Designing a minibinder against a Bacteroidota peptidyl-prolyl cis-trans isomerase

The starting design is a 92-residue minibinder that lays a sheet and neighboring loops against a peptidyl-prolyl cis-trans isomerase from Bacteroidota.

Target: MGCGDQGGNAANGNAAAENKEDAPAASTSGETMALIETDMGNIKVKLYDSTPKHKENFIKLAKEGYYDGTLFHRVIPGFMVQGGDPDSKTAQPGQPLGAGGPGYTIEAEIGAKHFRGALAAARQGDQVNPEKRSSGSQFYIVQNGPVPAAQLDQIIAQKGLQYTPEEKDYYLKVGGTPFLDGDYTVFGQVVEGLDVVDKIANAQRAPGDRPLQDIKMKVKIL

Starting binder: EKVEVEVLSLEDDILTLKVKMKDDDGKEKTYIFKVKVKNAKKYESVEVLSVSESKGNVFFTVKLDGKTRYFRIFEEDGEVKVTIFSLGKDDD

Here is the predicted structure of the unmutated complex.
């Protein structure tokens, strides 16, 4: 079930917590939580059952330590923060980033909307990737705030997607990037630490949107 | 602020854009950008999608050969710039 199909403001919050009375060894259950730790603070995300390939892959890479020491290498305030490039573990100051990954892509699981705090998979653009396959490791977290009503109405009309009143209200009051809906896989949602996402997004940047001071992460499955 | 984007031409893999925007003083400025776009033959439409309140980022899309490409207008080092972007490997 997508995070935006609920009434009220807590659009990122409730698919999760209380329903995990067992923690099977597979760790692929729908209430799986992950913790992204940074020196700027922690970001807690839930991973969606509706995107099982992306969920399982994120869990696998996190448990392998794949994300540990990678950077939030591209941050754009009013838009998103992006990380998960393995090349960023050893990057020199000023080194271009954004090309790395685990050597595979993931079939698209497009459906959930890009609300503020959405955890979504990066991918190459449609020109070389018409099937919209996701990077095996790179992800972004949506940071943008409230979407003006006129912009939202225009985007909805053009996307041809179904939006519930609750989803529209979330975009209007809390925010997100609805112009990405239908084009990228959203596989999770921030449940705690949106203020940390804001801090990361507003870090000082070099040209190319790389933070001047590296923002390293570790990812733990909870 | 209102931003208008018009595609003037697509020739020899170069997309020529006319951008009108207002600065902080309300003065309208017009910019012409030439952007290299790989493997693009047919322009279909352009649409301004969002303006980030915080930093003057403008996101727009251009539909080329049935496929959507995302563009970002922003200011860097005192210059207004346009770039094609993706949320992954950037190969345009």
């Amino acid at each position: 079930m997508g995070c935006g199909d609920q009434g009220g403001n807590a659009a990122n919050g409730n698919a999760a917590a209380e329903n995990k009375e067992d923690a099977p060894a597979a760790s692929t259950s729908g209430e799986t939580m992950a913790l992204i730790e940074t020196d700027m603070g922690n970001i807690k995300v839930k991973l969606y059952d509706s995107t099982p390939k992306h969920k399982e892959n994120f869990i696998k890479l996190a448990k392998e330590g794949y994300y540990d020491g990678t950077l939030f290498h591209r941050v754009i305030p009013g838009f998103m923060v992006q990380g998960g490039d393995p090349d960023s573990k050893t990057a020199q100051p000023g080194q271009p980033l954004g090309a790395g990954g685990p050597g595979y892509t993931i079939e698209a699981e497009i459906g959930a909307k890009h609300f503020r705090g959405a955890l979504a998979a990066a991918r190459q653009g449609d020109q070389v990737n018409p099937e919209k396959r996701s990077s095996g490791s790179q992800f972004y977290i949506v940071q943008n705030g409230p979407v003006p009503a006129a912009q939202l109405d225009q985007i909805i009309a053009q996307k041809g997607l179904q939006y519930t009143p609750e989803e529209k209200d979330y975009y209007l009051k809390v925010g997100g990037t609805p112009f990405l809906d239908g084009d990228y896989t959203v596989f999770g949602q921030v449940v705690e630490g949106l203020d940390v996402v804001d801090k990361i997004a507003n870090a000082q940047r070099a040209p190319g949107d790389r933070p001047l001071q590296d923002i390293k992460m570790k990812v733990k499955i909870l | 602020e209102k931003v208008e984007v018009e595609v003037l031409s697509l020739e020899d893999d170069i997309l020529t854009l006319k951008v009108k925007m207002k600065d902080d003083d309300g003065k309208e400025k017009t910019y012409i950008f030439k952007v290299k776009v790989k493997n693009a033959k047919k322009y279909e439409s352009v649409e301004v999608l969002s303006v980030s309140e915080s930093k003057g980022n403008v996101f727009f899309t251009v539909k080329l050969d049935g496929k959507t490409r995302y563009f970002r207008i922003f200011e860097e080092d005192g210059e207004v710039k346009v770039t094609i972007f993706s949320l992954g490997k950037d190969d345009d």

All structures and outcomes here are model predictions, with no experimental test behind them.

The binder's F59, Y70, F85 and L87 cover a largely hydrophobic surface around the target's F79, F179 and L180. On one flank, binder residues 47 and 48 meet the helix carrying Q154 and Q158. On the other, the binder's R72 pairs with the target's D209.

1. With L to V at position 49, F to D at 59 and R to Q at 72, predicted binding is greatly diminished. No reliable pose emerges. The original side chains touch the target's F179, F79 and D209, so hydrophobic packing and a salt bridge are at stake together.

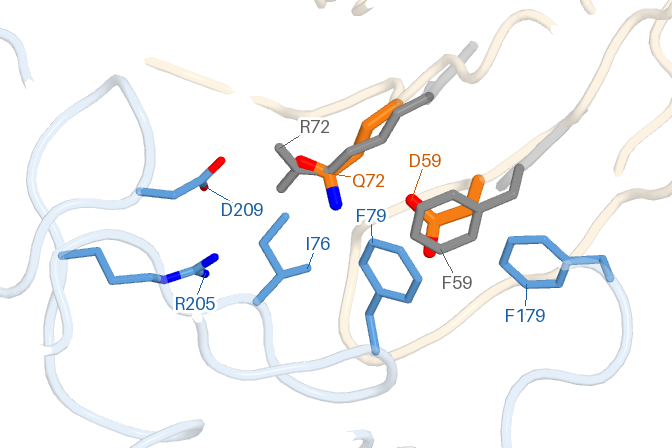
R to Q at 72 and F to D at 59, overlaid on the earlier pose near target I76, F79, F179 and D209, with old side chains gray, new ones orange and target residues blue. The close-ups each come from a single predicted structure, whose polar contacts are dashed; a bond that most other predictions lack is treated as absent in the text.

2. For F to Y at position 59 with L to P at 87, the computed call is strongly unfavorable. The binder cannot be placed with confidence. Proline lacks the amide hydrogen that L87 may donate to the target's R123 backbone, but the new hydroxyl at 59 could also be responsible.

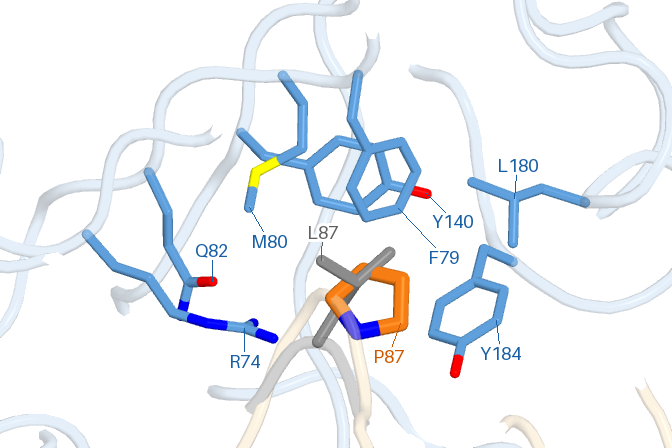
L to P at 87, with target F79, M80, Y140, L180 and Y184.

3. E to V at position 1 with L to E at 87 is expected to improve binding. Residue 1 makes no lasting contact either way. E87 gives up the target's M80 and L180 but forms a salt bridge with R74, suggesting that this pocket can accommodate a suitably paired charge. Both changes enter the running best.

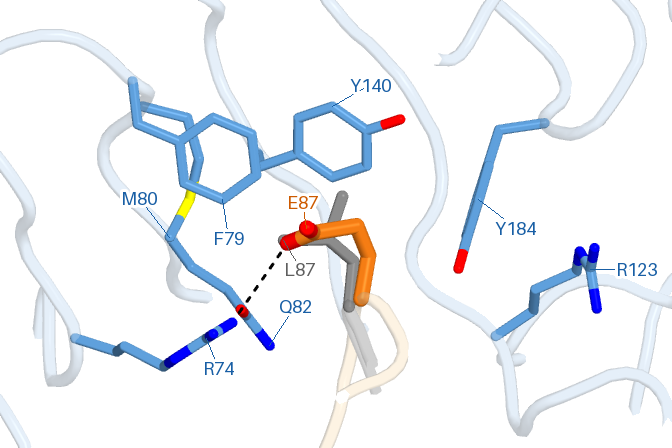
L to E at 87, with target R74, F79, R123, Y140 and Y184.

4. With V to Y at position 51 and T to K at 68, the modelled grip loosens sharply. Y51 gains a backbone hydrogen bond to the target's Q151. K68 trades a bond to D126 for a salt bridge with D183, but sits near the target's K159. That repulsion, along with the binder's S50 losing its helix contacts, may outweigh the gains.

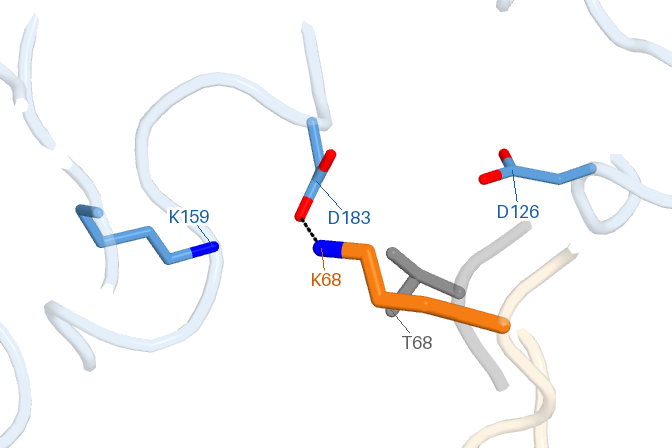
T to K at 68, with target D126, K159 and D183.

5. L to K at position 49 is a large predicted loss for binding. In this background the leucine rests against the target's Q158, on a loop strand next to the helix. A charge may fit poorly here in this setting, though without a dependable pose the cause is uncertain.

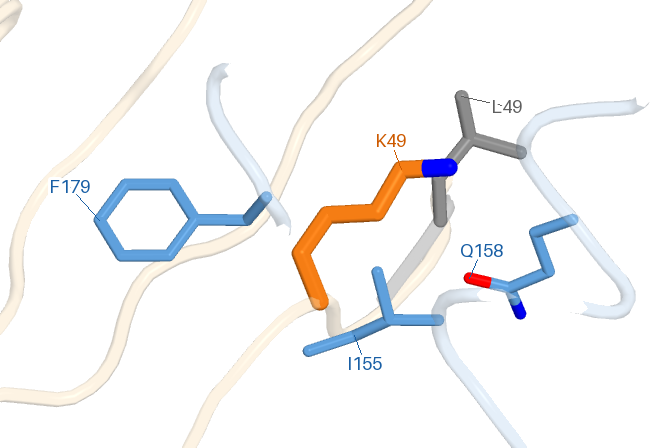
L to K at 49, overlaid on the earlier pose near target I155, Q158 and F179.

6. Against the running best, E to F at position 87 is predicted to bind better. The salt bridge goes, but the ring recovers the target's M80 and L180 while keeping F79, A122, Y140 and Y184, and the backbone now bonds to Q82. Fuller hydrophobic packing is the likely reason. The binder's L49 also returns to the target's F179, and F87 is carried forward.

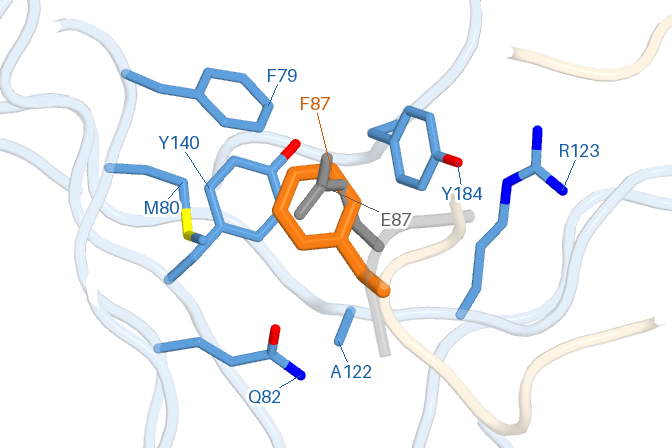
E to F at 87, with target F79, M80, Q82, A122, Y140 and Y184.

7. With V to T at position 51 and E to H at 76, predicted binding is diminished. T51 adds a backbone hydrogen bond to the target's Q151. H76 still lies against P207 but loses glutamate's bond to the G208 backbone, which may matter more than escaping the like charge of D209.

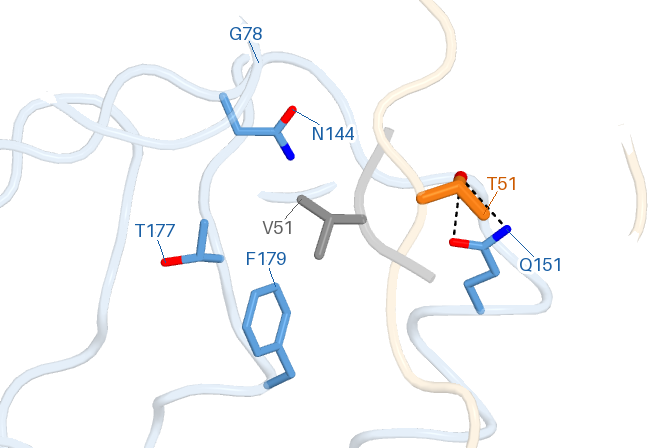
V to T at 51, with target G78, N144, Q151 and F179.

8. For S to V at position 86, the computed call is unfavorable. Both residues bond to the target's R74 through their backbone. The cost may be indirect: the binder's G88 and V48 lose hydrogen bonds to R123 and Q154, although its K89 gains one to G98.

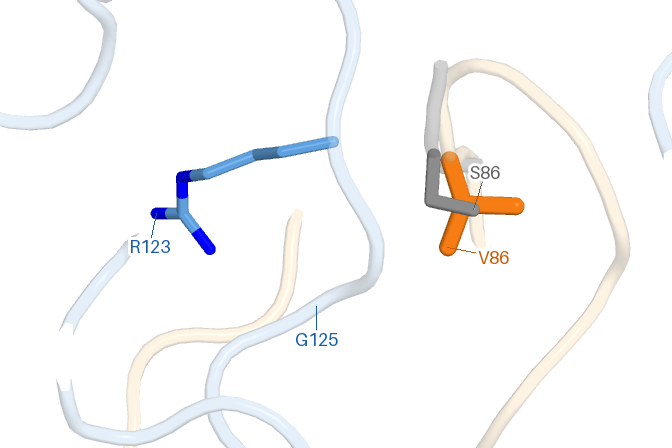
S to V at 86, with target R123 and G125.

9. F to Q at position 59, E to W at 76 and F to A at 87 are together expected to weaken binding severely. No convincing pose remains. Removing both rings from the target's F79 surface plausibly strips the hydrophobic core, though the individual costs are unknown.

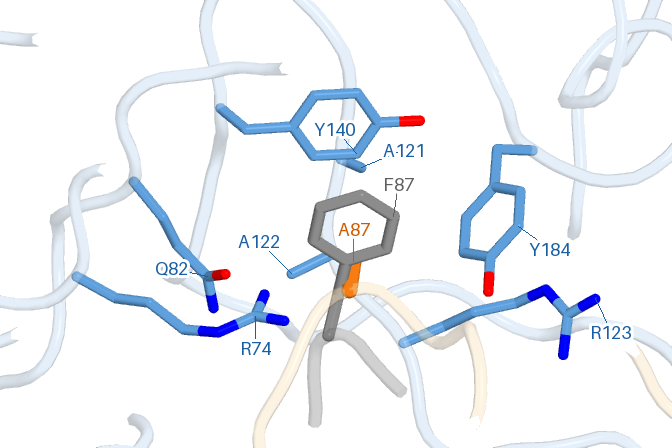
F to A at 87, with target R74, Q82, A122, Y140 and Y184.

10. With L to F at position 49 and R to Y at 72, the modelled grip loosens greatly. F49 keeps the target's F179 and adds I155. Y72 still touches I76 but cannot form the salt bridge with D209, which makes it the likelier culprit.

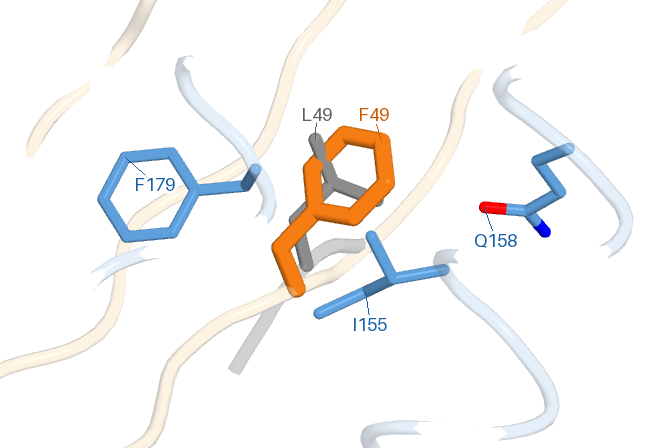
L to F at 49, with target I155, Q158 and F179.

11. F to Y at position 85 is a predicted loss for binding. The ring stays on the target's F79 but leaves R74. Binder residues 47 to 49 lose their contacts while 53, 54 and 68 gain hydrogen bonds, so the hydroxyl seems to shift the seating of the binder.

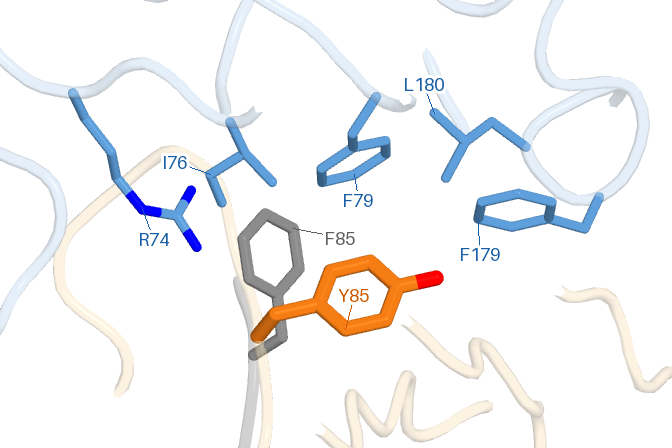
F to Y at 85, with target R74, I76, F79 and F179.

12. Against the running best, E to Q at position 47, E to W at 76 and F to H at 85 are predicted to bind worse. Q47 stays on the target's Q158. W76 spreads over R205 to P207 but forfeits the G208 bond, while H85 swaps packing on R74 for a hydrogen bond. Either exchange could be the costly one.

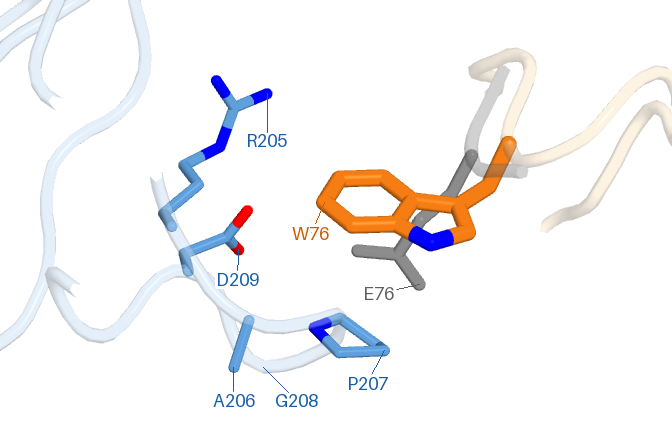
E to W at 76, with target R205, A206, P207, G208 and D209.

13. With R to F at position 72, predicted binding is greatly diminished. The model finds no trustworthy pose. Arginine offers both an aliphatic stem for the target's I76 and a charge for D209. This lone change suggests that a hydrophobic ring cannot replace that combination.

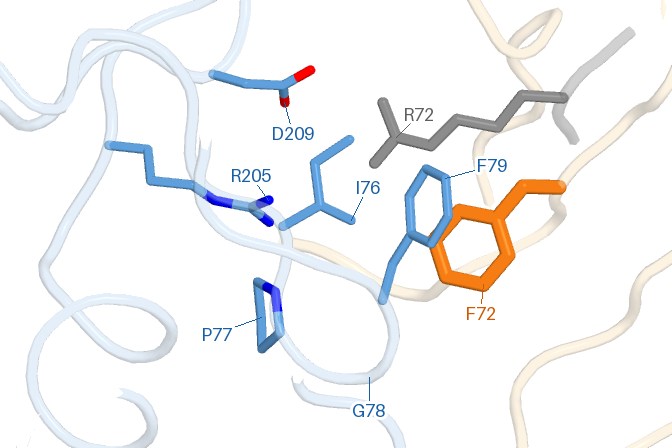
R to F at 72, with target I76, R205 and D209.

14. For V to S at position 48, the computed call is neutral. The hydrogen bond to the target's Q154 comes from the backbone, which probably explains why serine serves equally well. The running best keeps valine.

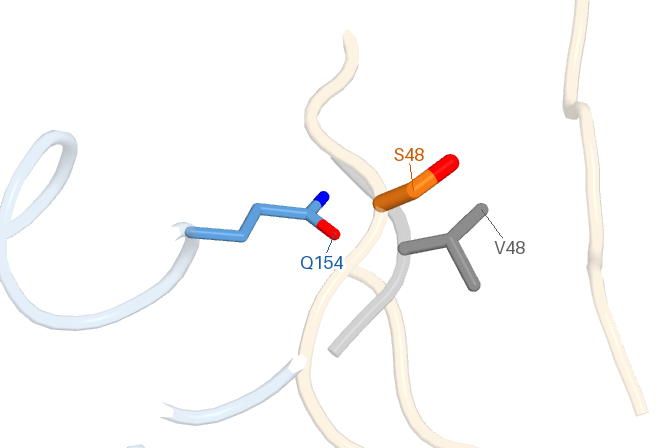
V to S at 48, with target Q154.

15. L to M at position 49 with S to T at 50 is expected to leave binding about as is. M49 keeps the target's F179 and reaches Q158, and T50 adds a backbone bond to Q151. These conservative changes bring no clear benefit and are not kept.

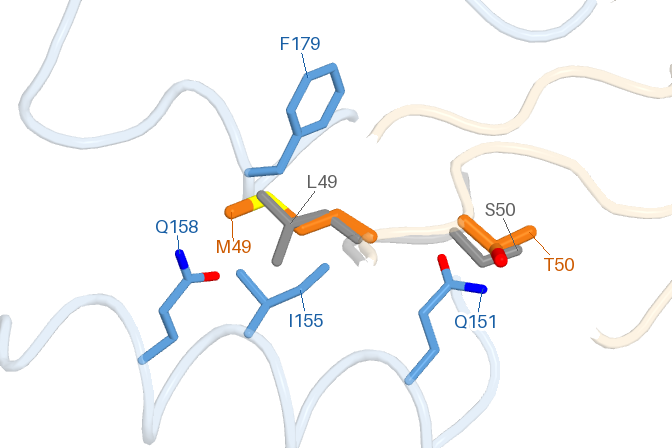
L to M at 49 and S to T at 50, with target Q151, I155, Q158 and F179.

16. With K to G at position 55 and F to L at 87, the modelled grip loosens. Glycine gives up most of the lysine's contact with the target's P77. L87 occupies much the same pocket as the ring but loses Q82 and bonds to R123 instead. Either loss of bulk could contribute.

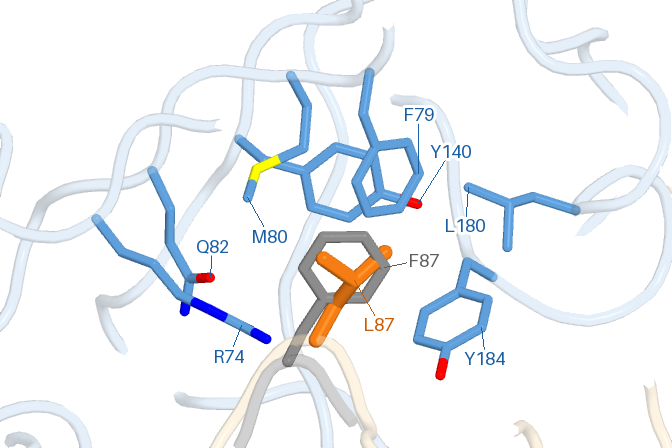
F to L at 87, with target F79, M80, Q82, Y140, L180 and Y184.

17. V to R at position 46, L to K at 49 and S to V at 86 are together a predicted gain for binding. R46 makes no stable contact, K49 leaves the target's F179 and only grazes Q154, and V86 keeps the backbone bond to R74. The binder's S50 takes over the helix contacts, meeting Q154, I155 and Q158. K49 and V86 each fared worse alone, so context evidently matters, though the contacts do not fully explain why. All three are kept.

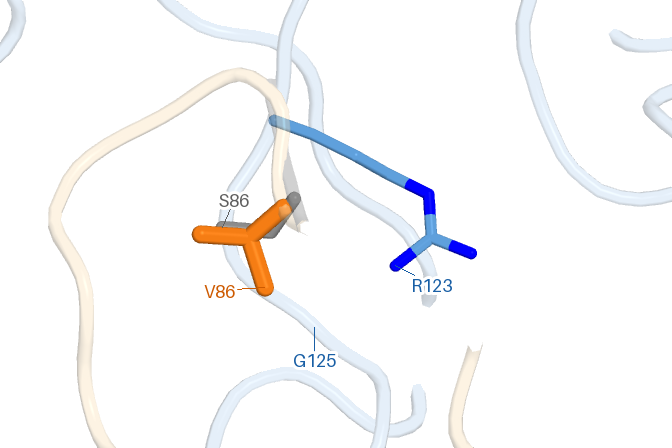
S to V at 86, with target R123 and G125.

Design 17 is the overall best. It carries V1, R46, K49, V86 and F87, has a confidently modelled interface, and is predicted to bind far better than the start.

Final binder: VKVEVEVLSLEDDILTLKVKMKDDDGKEKTYIFKVKVKNAKKYESREVKSVSESKGNVFFTVKLDGKTRYFRIFEEDGEVKVTIFVFGKDDD

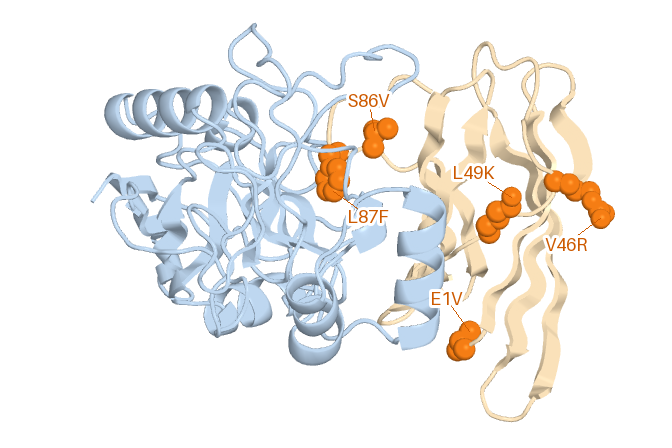
The whole final complex, with the target pale blue, the binder pale orange and side chains that differ from the start as orange spheres.

The predictions favor an aromatic core. Binder position 87 does best as phenylalanine, among the target's F79, M80, Y140, L180 and Y184. Position 85 prefers phenylalanine to tyrosine. The binder's F59 and Y70 cover F179, although F59 is only changed in combination and Y70 is never varied.

Around that core, the predictions favor arginine at binder position 72 for the target's D209 and, less certainly, glutamate at 76 for the G208 backbone. The binder loop facing Q154 and Q158 accepts conservative changes, but positions 49 and 86 need judging in their full sequence context. They argue against an uncharged residue at 72 and, from combined changes, against proline or alanine at 87, polar replacements at 59, and lysine at 68 beside the target's K159.